Q: How does a nanobody grip a surface where greasy side chains lie beside a polar cluster of histidines? That is the problem posed by a DinB-like domain-containing protein from Sphingobacteriales.

Target: MKLNKYRLTEELEAELRNQIAQVKESFENVSETILQSPADSGGWSILQCLDHLNSYGFYYLPQISDALKRAKRSDSSVYKSGWLGDYFTKIMSPETGTKKFKAFRDHQPEKGLDSKRVISEFLRQEELLLGYLSDAKSLDMASVKIPLSISPFIGIRLGDTFRFLLAHNRRHLLQAKRNL

Starting nanobody: QVQLVESGGGSVQAGGSLRLSCAASGYTDGIVAYGWFRQAPGKEREGVAALIVVGGKAYYADSVKGRFTVSLDNAKNTVYLQMNSLKPEDTALYYCAATQDMPLSLFGEQYYEYWGQGTQVTVSA

Here is the predicted structure of the unmutated complex.
């Protein structure tokens, strides 16, 4: 799919800034009881949703950092997405996925989640991702691939990695916000 | 929104074969991966096989490599586990699982949203 690189990165940056503001406003000042409580449907708590997102950042953010060093410089406004990246971005998007957010069960929540640590780590990761998007504006985001966590032999383009991560963030932040 | 129903379990002597089936229904278009897990009595549940829907690539735990084969019939939304050269150690309750998220690990059960009820496999010496 043919996209505008600068529009894409600016839209993702704006979304990240909104997410940072929402987390600071909505989650940092919410009681520990609310942060730790499972959803009414038996789904994940706010902290479990954020911890889940943090685990993806622990894998993908270092991969993005390395990819930024390897990507070719480019002043082109054209970004060509890959079919695999488009597929995963679509599946992760709340607009095309199921609206029912089931708990990942067998049904052992992370024991003893530290609310301050989980929230501060998520915010740290979002700020880092903002910086990476800014750095990517001068790069050909199609010139490098990032291996998926499930297989080192399956990779998606750097630009598609940003797209899928933001779609995944939206999915689980919507899930978390339903607990408020 | 996804329902999974396993079948095909039973009793067999060591060296025998069984084929498990897992029929998926509901909103299956968003499924990224299927997994087969097992739990022996007194043991923790462990992943044994997984399949990524895109490309149909299969992955296996070392304990079952070369003996078990996972496959997907996309038209029927049915995942199969062909188990050959069965050993008493394979005795367990076998679960089918599916996820519409991109798992960080194919054998990490915490990444699977939907689970079947399980089907018993018993392998006698």
């Amino acid at each position: 799919m043919k996209l505008n690189k600068y529009r894409l990165t600016e839209e993702l940056e704006a979304e990240l800034r909104n997410q940072i503001a929402q987390v600071k406003e909505s989650f940092e000042n919410v009681s520990e009881t609310i942060l730790q409580s499972p959803a009414d449907s038996g789904g994940w708590s706010i902290l479990q949703c954020l911890d889940h997102l943090n685990s993806y950042g622990f894998y993908y953010l270092p991969q993005i950092s390395d990819a930024l060093k390897r990507a070719k410089r480019s002043d082109s406004s054209v970004y060509k997405s890959g079919w695999l990246g488009d597929y995963f971005t679509k599946i992760m998007s709340p607009e095309t996925g199921t609206k029912k957010f089931k708990a990942f069960r067998d049904h052992q929540p992370e024991k003893g989640l530290d609310s301050k640590r989980v929230i501060s780590e998520f915010l740290r990761q979002e700020e880092l991702l903002l910086g990476y998007l800014s750095d990517a504006k001068s790069l050909d985001m199609a010139s490098v691939k990032i291996p998926l966590s499930i297989s080192p032999f399956i990779g998606i383009r750097l630009g598609d990695t940003f797209r899928f991560l933001l779609a995944h963030n939206r999915r689980h932040l919507l899930q978390a916000k339903r607990n408020l | 929104q996804v329902q999974l129903v396993e079948s095909g379990g039973g009793s067999v002597q060591a060296g025998g074969s069984l084929r498990l089936s897992c029929a998926a229904s509901g909103y299956t278009d968003g499924i990224v991966a299927y997994g087969w897990f097992r739990q022996a009595p007194g043991k923790e549940r462990e992943g044994v096989a997984a399949l990524i829907v895109v490309g149909g690539k299969a992955y296996y735990a070392d304990s079952v490599k070369g003996r078990f084969t996972v496959s997907l019939d996309n038209a029927k939304n049915t995942v199969y586990l062909q188990m050959n050269s069965l050993k008493p150690e394979d005795t367990a309750l076998y679960y089918c699982a599916a996820t519409q998220d991109m798992p960080l690990s194919l054998f990490g059960e915490q990444y699977y949203e939907y689970w079947g009820q399980g089907t018993q496999v018993t392998v006698s010496a």

A: It has to bury the greasy parts while giving polar groups suitable partners. The structures and binding outcomes here are all computed, not measured. Numbering is sequential along each chain, with no antibody scheme. Mutations are always in the binder, and each variant is compared with the template, the best design so far.

Q: In CDR2, neither Val53 nor Lys57 has a steady target contact. Is predicted binding better or worse after Val53 to Ala and Lys57 to Leu?

A: Better, and this becomes the template. Ala53 stays out of contact, while Leu57 meets target Ile154. Binder Val32 and Glu113 also reach target Phe88 and Phe101, respectively. Replacing a charge beside a greasy patch may help, but the mutations' effects cannot be separated.

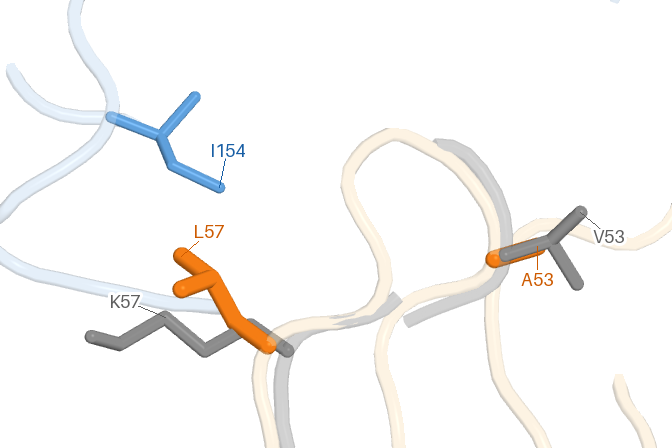
Lys57 to Leu and Val53 to Ala near target Ile154, with old side chains gray, new ones orange and target residues blue. Throughout, dashed lines are the polar contacts of just the one model drawn; a bond that most other predictions lack is treated as absent in the text.

Q: In CDR3, Leu104 rests against target Ser55 and Tyr56, and Tyr112 grazes target Phe104. Would Leu104 to Phe with Tyr112 to Glu make any difference?

A: Yes, predicted binding is far weaker, and no reliable pose emerges. The ring may be too bulky, or the new charge unwelcome, but there are no trustworthy contacts to tell.

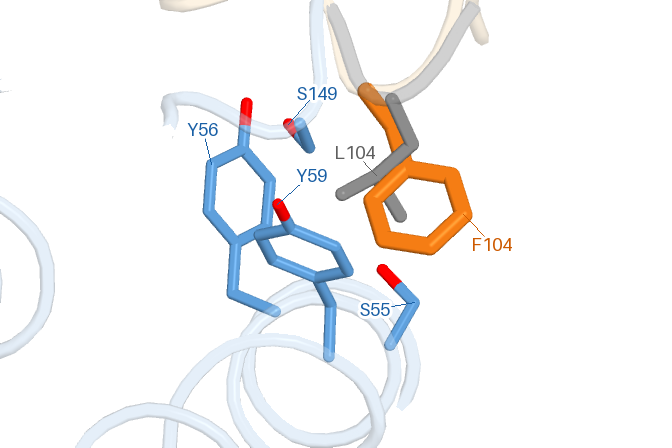
Leu104 to Phe, with target Ser55, Tyr56, Tyr59 and Ser149.

Q: In CDR2, Val54 lies against target Trp83 and Tyr87, while Gly55 has no steady partner. True or false: with Val54 to Ile and Gly55 to Leu, the binder no longer binds as well.

A: False; it is predicted to bind better, and becomes the template. Ile54 keeps the same partners, and Leu55 reaches target Trp83, Leu84 and Ile154, though binder Glu113 leaves target Phe101. Covering more hydrophobic surface probably explains the pair's gain.

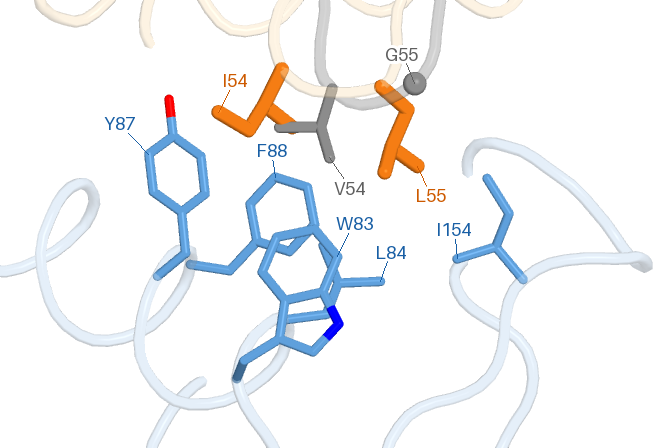
Val54 to Ile and Gly55 to Leu, with target Trp83, Leu84, Tyr87 and Ile154.

Q: Gly30 in CDR1 brushes target Ile91, and Asp101 in CDR3 hydrogen-bonds to target His52, His168 and His172. Summarise the consequence of Gly30 to Ile with Asp101 to Ala.

A: Greatly reduced binding is predicted. The pose shifts, Ile30 meets target Tyr87, and Ala101 only skims target Ile91 and Met92. Several CDR2 contacts go too. A methyl group cannot hydrogen-bond to histidines, which is the likelier cause.

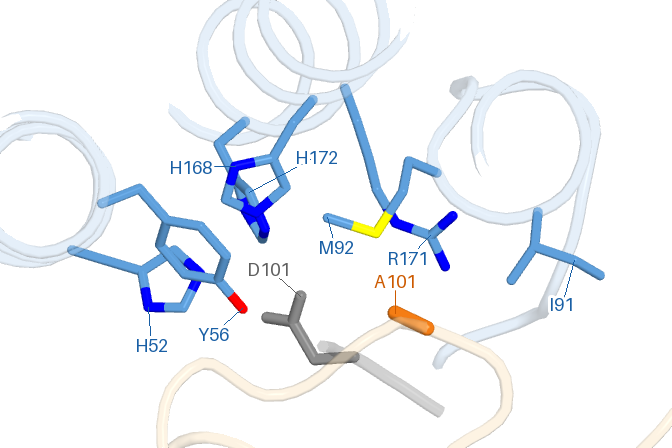
Asp101 to Ala, with target His52, Ile91, Met92, His168 and His172.

Q: In CDR3, the backbone of Gln100 hydrogen-bonds to target Arg171, and Tyr112 grazes target Phe104. Rank Gln100 to Pro with Tyr112 to Phe against the template.

A: The template is predicted to bind far more strongly. In a shifted pose, Pro100 touches target Arg171 without the hydrogen bond, and Phe112 brushes target His107. Binder Pro103 loses target Ser149 and Ile150. Proline's rigid backbone may distort the loop.

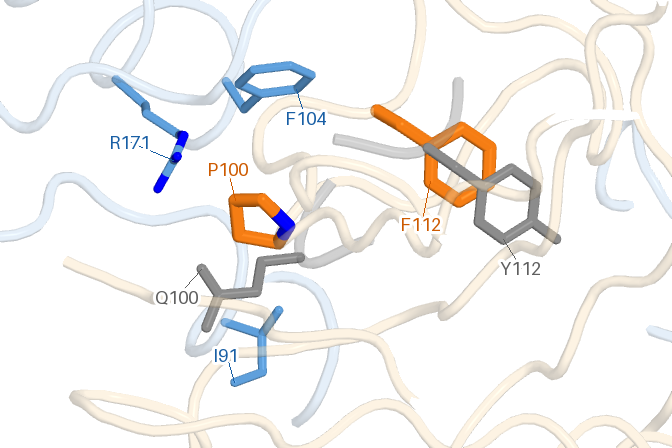
Gln100 to Pro and Tyr112 to Phe, with target Ile91, Phe104 and Arg171.

Q: Asp101 holds the target histidines, while Pro103 lies on target Ile150 and hydrogen-bonds through its backbone to target Ser149. True or false: Asp101 to Ser with Pro103 to His changes binding very little.

A: False; predicted binding deteriorates sharply, with no dependable pose. Serine is short and uncharged, and histidine lacks proline's backbone constraint, so either could be responsible.

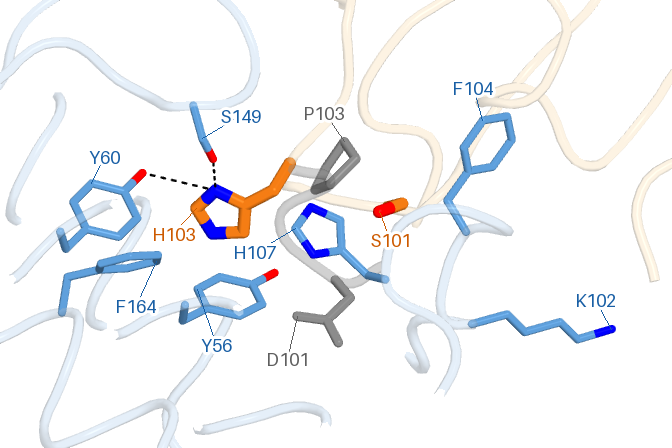
Pro103 to His and Asp101 to Ser, with target Tyr56, Tyr60, Ser149 and Phe164.

Q: In CDR3, Met102 nestles among target Phe88, Leu148, Ile150 and Phe164, its backbone bonded to target Tyr56. Glu113 touches target Phe104. Is binding better or worse after Met102 to Val and Glu113 to Arg?

A: Worse, in the prediction. Val102 keeps the backbone bond and gains target Met92, but misses target Leu148 and Ile150. Arg113 moves to target Phe101. Binder Asp101 loses target His168 and forms a salt bridge with target Arg171. Short, branched valine probably fits the pocket less well than flexible methionine.

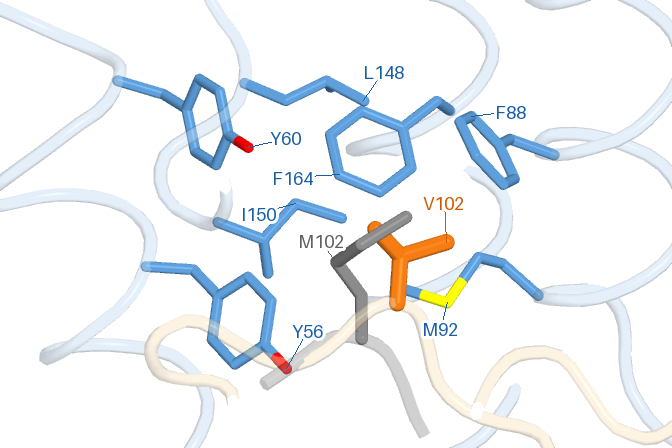
Met102 to Val, with target Phe88, Met92, Leu148, Ile150 and Phe164.

Q: Gly30 brushes target Ile91, and Leu55 covers target Trp83, Leu84 and Ile154. Would Gly30 to Ser with Leu55 to Arg alter binding?

A: Yes, it is predicted to be weaker. Ser30 settles against target Ile91, but Arg55 only skims target Leu84 and Ile154. A charged side chain probably suits this greasy patch poorly.

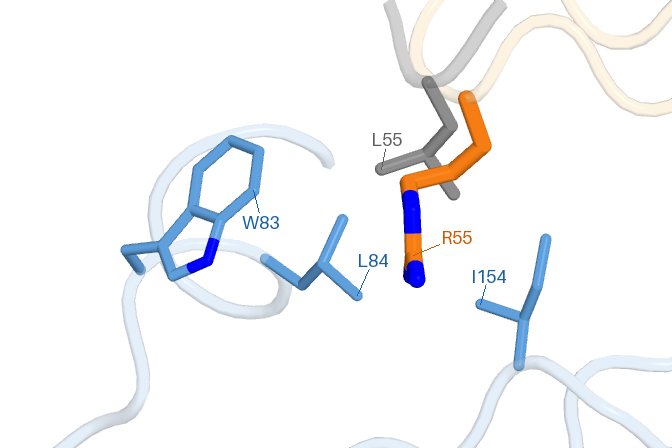
Leu55 to Arg, with target Trp83, Leu84 and Ile154.

Q: Met102 occupies its hydrophobic pocket, and Leu104 rests against target Ser55 and Tyr56. True or false: with Met102 to Phe and Leu104 to Gln, the binder no longer binds as well.

A: True, it is predicted to bind far less well. Yet Phe102 keeps the pocket contacts and adds target Met92, while Gln104 hydrogen-bonds to target Ser149 and the backbone of target Ser55. Binder Pro103 does lose its bond to Ser149, but the contacts hardly explain so large a drop. Crowding or burial of a polar amide might.

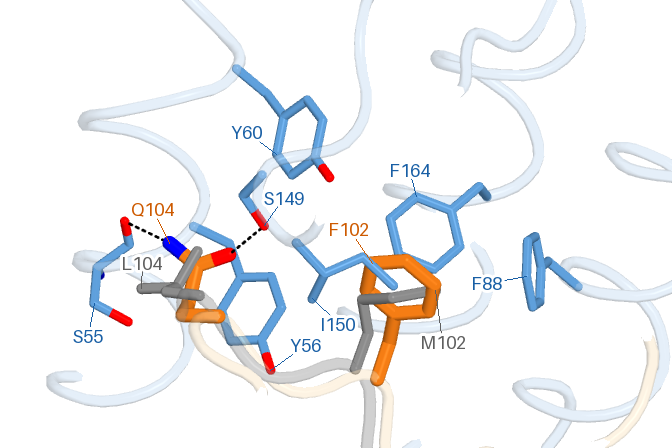
Met102 to Phe and Leu104 to Gln, with target Ser55, Tyr56, Phe88, Ser149 and Phe164.

Q: Pro103 and Leu106 in CDR3 both lie on target Ile150, and Pro103 also bonds to target Ser149. Summarise the effect of Pro103 to Gln with Leu106 to Arg.

A: Predicted binding is much reduced. Gln103 makes only glancing contacts, and binder Met102 loses target Ile150. Arg106 still touches that isoleucine and hydrogen-bonds to its backbone, but this apparently cannot replace close hydrophobic packing.

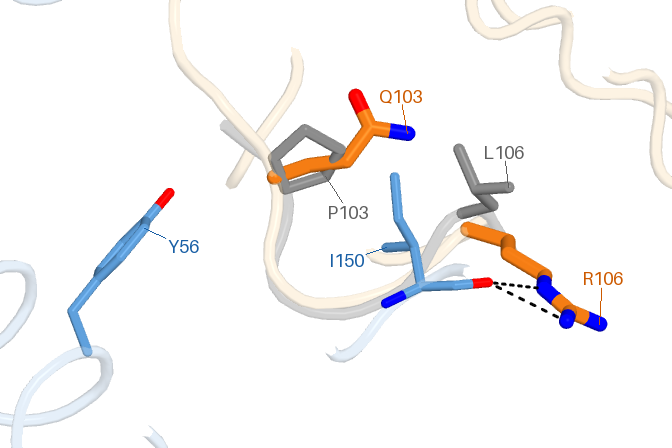
Pro103 to Gln and Leu106 to Arg, with target Tyr56 and Ile150.

Q: Gly30 brushes target Ile91, and Tyr114 in CDR3 grazes target Lys102. Which binds more strongly, the template or a variant with Gly30 to Asp and Tyr114 to Phe?

A: Neither; their predictions look equivalent, and the template stays. Asp30 lies against target Ile91, and Phe114 has no steady partner. Both positions seem peripheral.

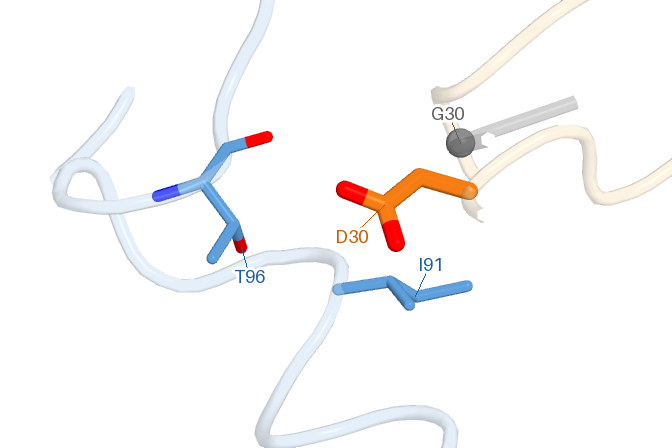
Gly30 to Asp, with target Ile91 and Thr96.

Q: Asp101 bonds to the target histidines, and Leu106 lies on target Ile150. True or false: Asp101 to Lys with Leu106 to Ile changes binding very little.

A: False; predicted binding falls steeply, and no credible pose remains. Reversing the charge beside the target's histidines and Arg171 is the likelier cause, although the isoleucine may contribute.

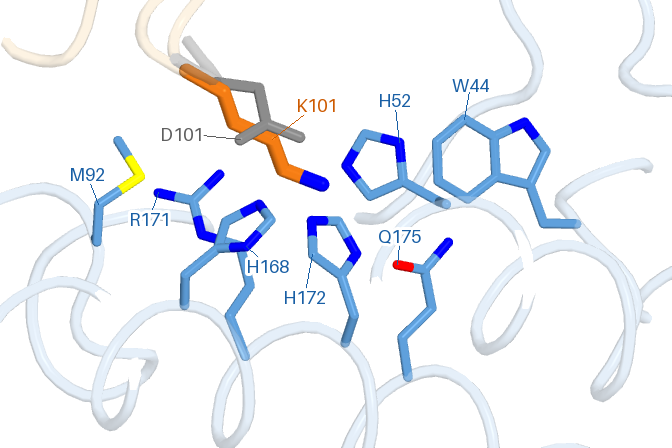
Asp101 to Lys, with the variant laid onto the template's pose near target His52, His168, Arg171 and His172.

Q: Leu55 covers target Trp83, Leu84 and Ile154, and Leu106 touches target Ile150. Is binding better or worse after Leu55 to Val and Leu106 to Asp?

A: Much worse, as modelled. Val55 hardly reaches target Leu84 and Ile154, and Asp106 only grazes target Ile150, which binder Met102 also loses. Valine is probably too short, and a carboxylate a poor neighbour for isoleucine.

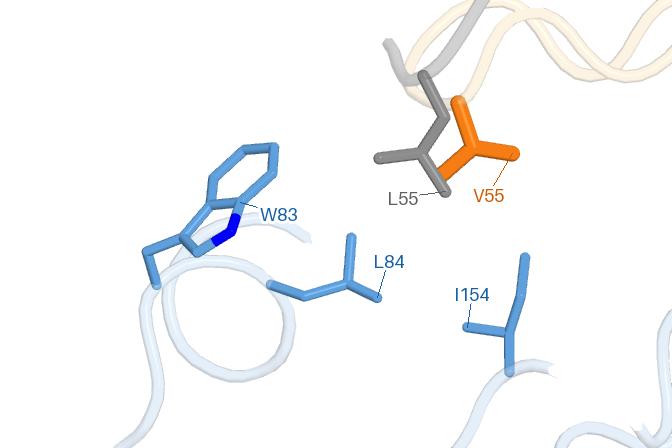
Leu55 to Val, with target Trp83, Leu84 and Ile154.

Q: Leu57 touches target Ile154, and Gln100 bonds through its backbone to target Arg171. Would Leu57 to Val with Gln100 to Ile make a difference?

A: No, essentially none is predicted, so the template stays. Val57 loses its contact, suggesting that it matters little in this template. Ile100 keeps the hydrogen bond, which needs no glutamine side chain.

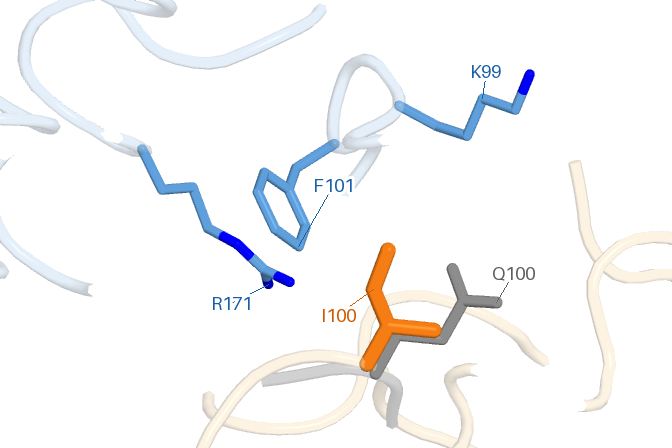
Gln100 to Ile, with target Lys99, Phe101 and Arg171.

Q: Leu55 sits on its greasy patch, and Pro103 engages target Ser149 and Ile150. True or false: with Leu55 to Gly and Pro103 to Ala, the binder no longer binds as well.

A: True, predicted binding is weaker. Gly55 has no steady contact, and Ala103 keeps the backbone bond but loses target Ile150. Both remove hydrophobic packing, so they may share the cost.

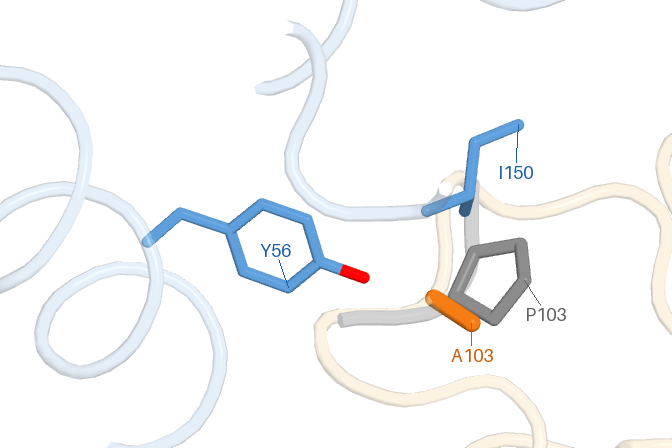
Pro103 to Ala, with target Tyr56 and Ile150.

Q: Binder Tyr59 in CDR2 touches and hydrogen-bonds to target Ser151, and Glu113 touches target Phe104. Summarise the effect of Tyr59 to Phe with Glu113 to Tyr.

A: Predicted binding is about unaltered, and the template stays. Phe59 keeps the contact without the hydrogen bond, and Tyr113 meets target Trp44 and Phe101. Binder Pro103 loses its contacts, while binder Leu104 takes over the backbone bond to target Ser149. Gains and losses may cancel.

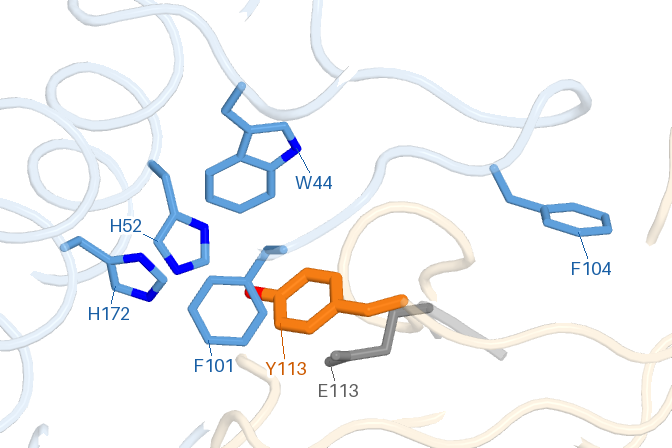
Glu113 to Tyr, with target Trp44, Phe101 and Phe104.

Q: Gly30 brushes target Ile91, and binder Tyr59 bonds to target Ser151. Rank Gly30 to Ser with Tyr59 to Asn against the template.

A: They are predicted to be about level, so the template stays. Ser30 rests against target Ile91, Asn59 has no steady partner, and binder Leu55 loses target Leu84. The tyrosine seems dispensable. Serine's harmlessness here also suggests that Leu55 to Arg caused the earlier loss when paired with it.

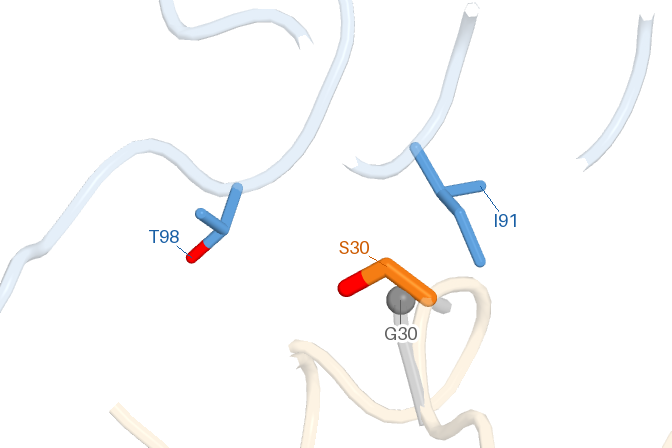
Gly30 to Ser, with target Ile91 and Thr98.

Q: Which design is best overall?

A: The one carrying Val53 to Ala, Val54 to Ile, Gly55 to Leu and Lys57 to Leu, all in CDR2. It is predicted to bind far better than the start, with a confidently modelled interface, although binder Arg45 sits near the like-charged target Arg105.

Final design: QVQLVESGGGSVQAGGSLRLSCAASGYTDGIVAYGWFRQAPGKEREGVAALIAILGLAYYADSVKGRFTVSLDNAKNTVYLQMNSLKPEDTALYYCAATQDMPLSLFGEQYYEYWGQGTQVTVSA

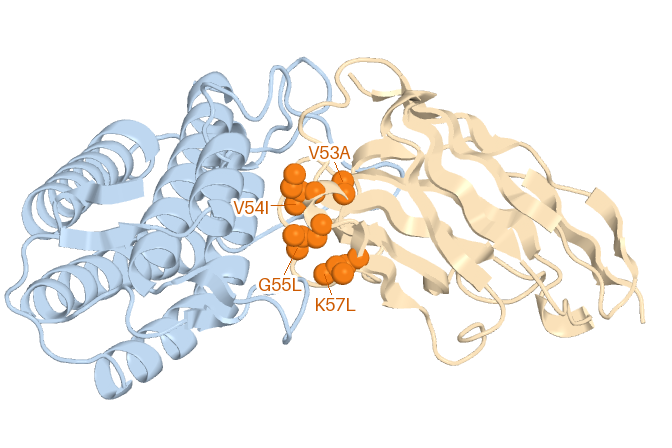
The whole final complex, with the target pale blue, the binder pale orange and side chains that differ from the start as orange spheres.

Q: What does this target want from a binder?

A: Since the mutations come in pairs, individual preferences are inferences. In CDR3, the predictions favor Asp101 against the target histidines, flexible Met102 in the pocket around target Phe88 and Phe164, Pro103 and Leu106 on target Ile150, and Leu104 beside target Tyr56. In CDR2, they favor aliphatic side chains at 54 and 55 over the patch around target Trp83, with leucine's reach at 55.

Binder positions 30, 57, 59, 113 and 114 tolerate some change, as does 100 with its backbone bond intact. The predictions argue against replacing Asp101, putting proline at 100, reshaping residues 102 to 104, or placing charge at 55 or 106.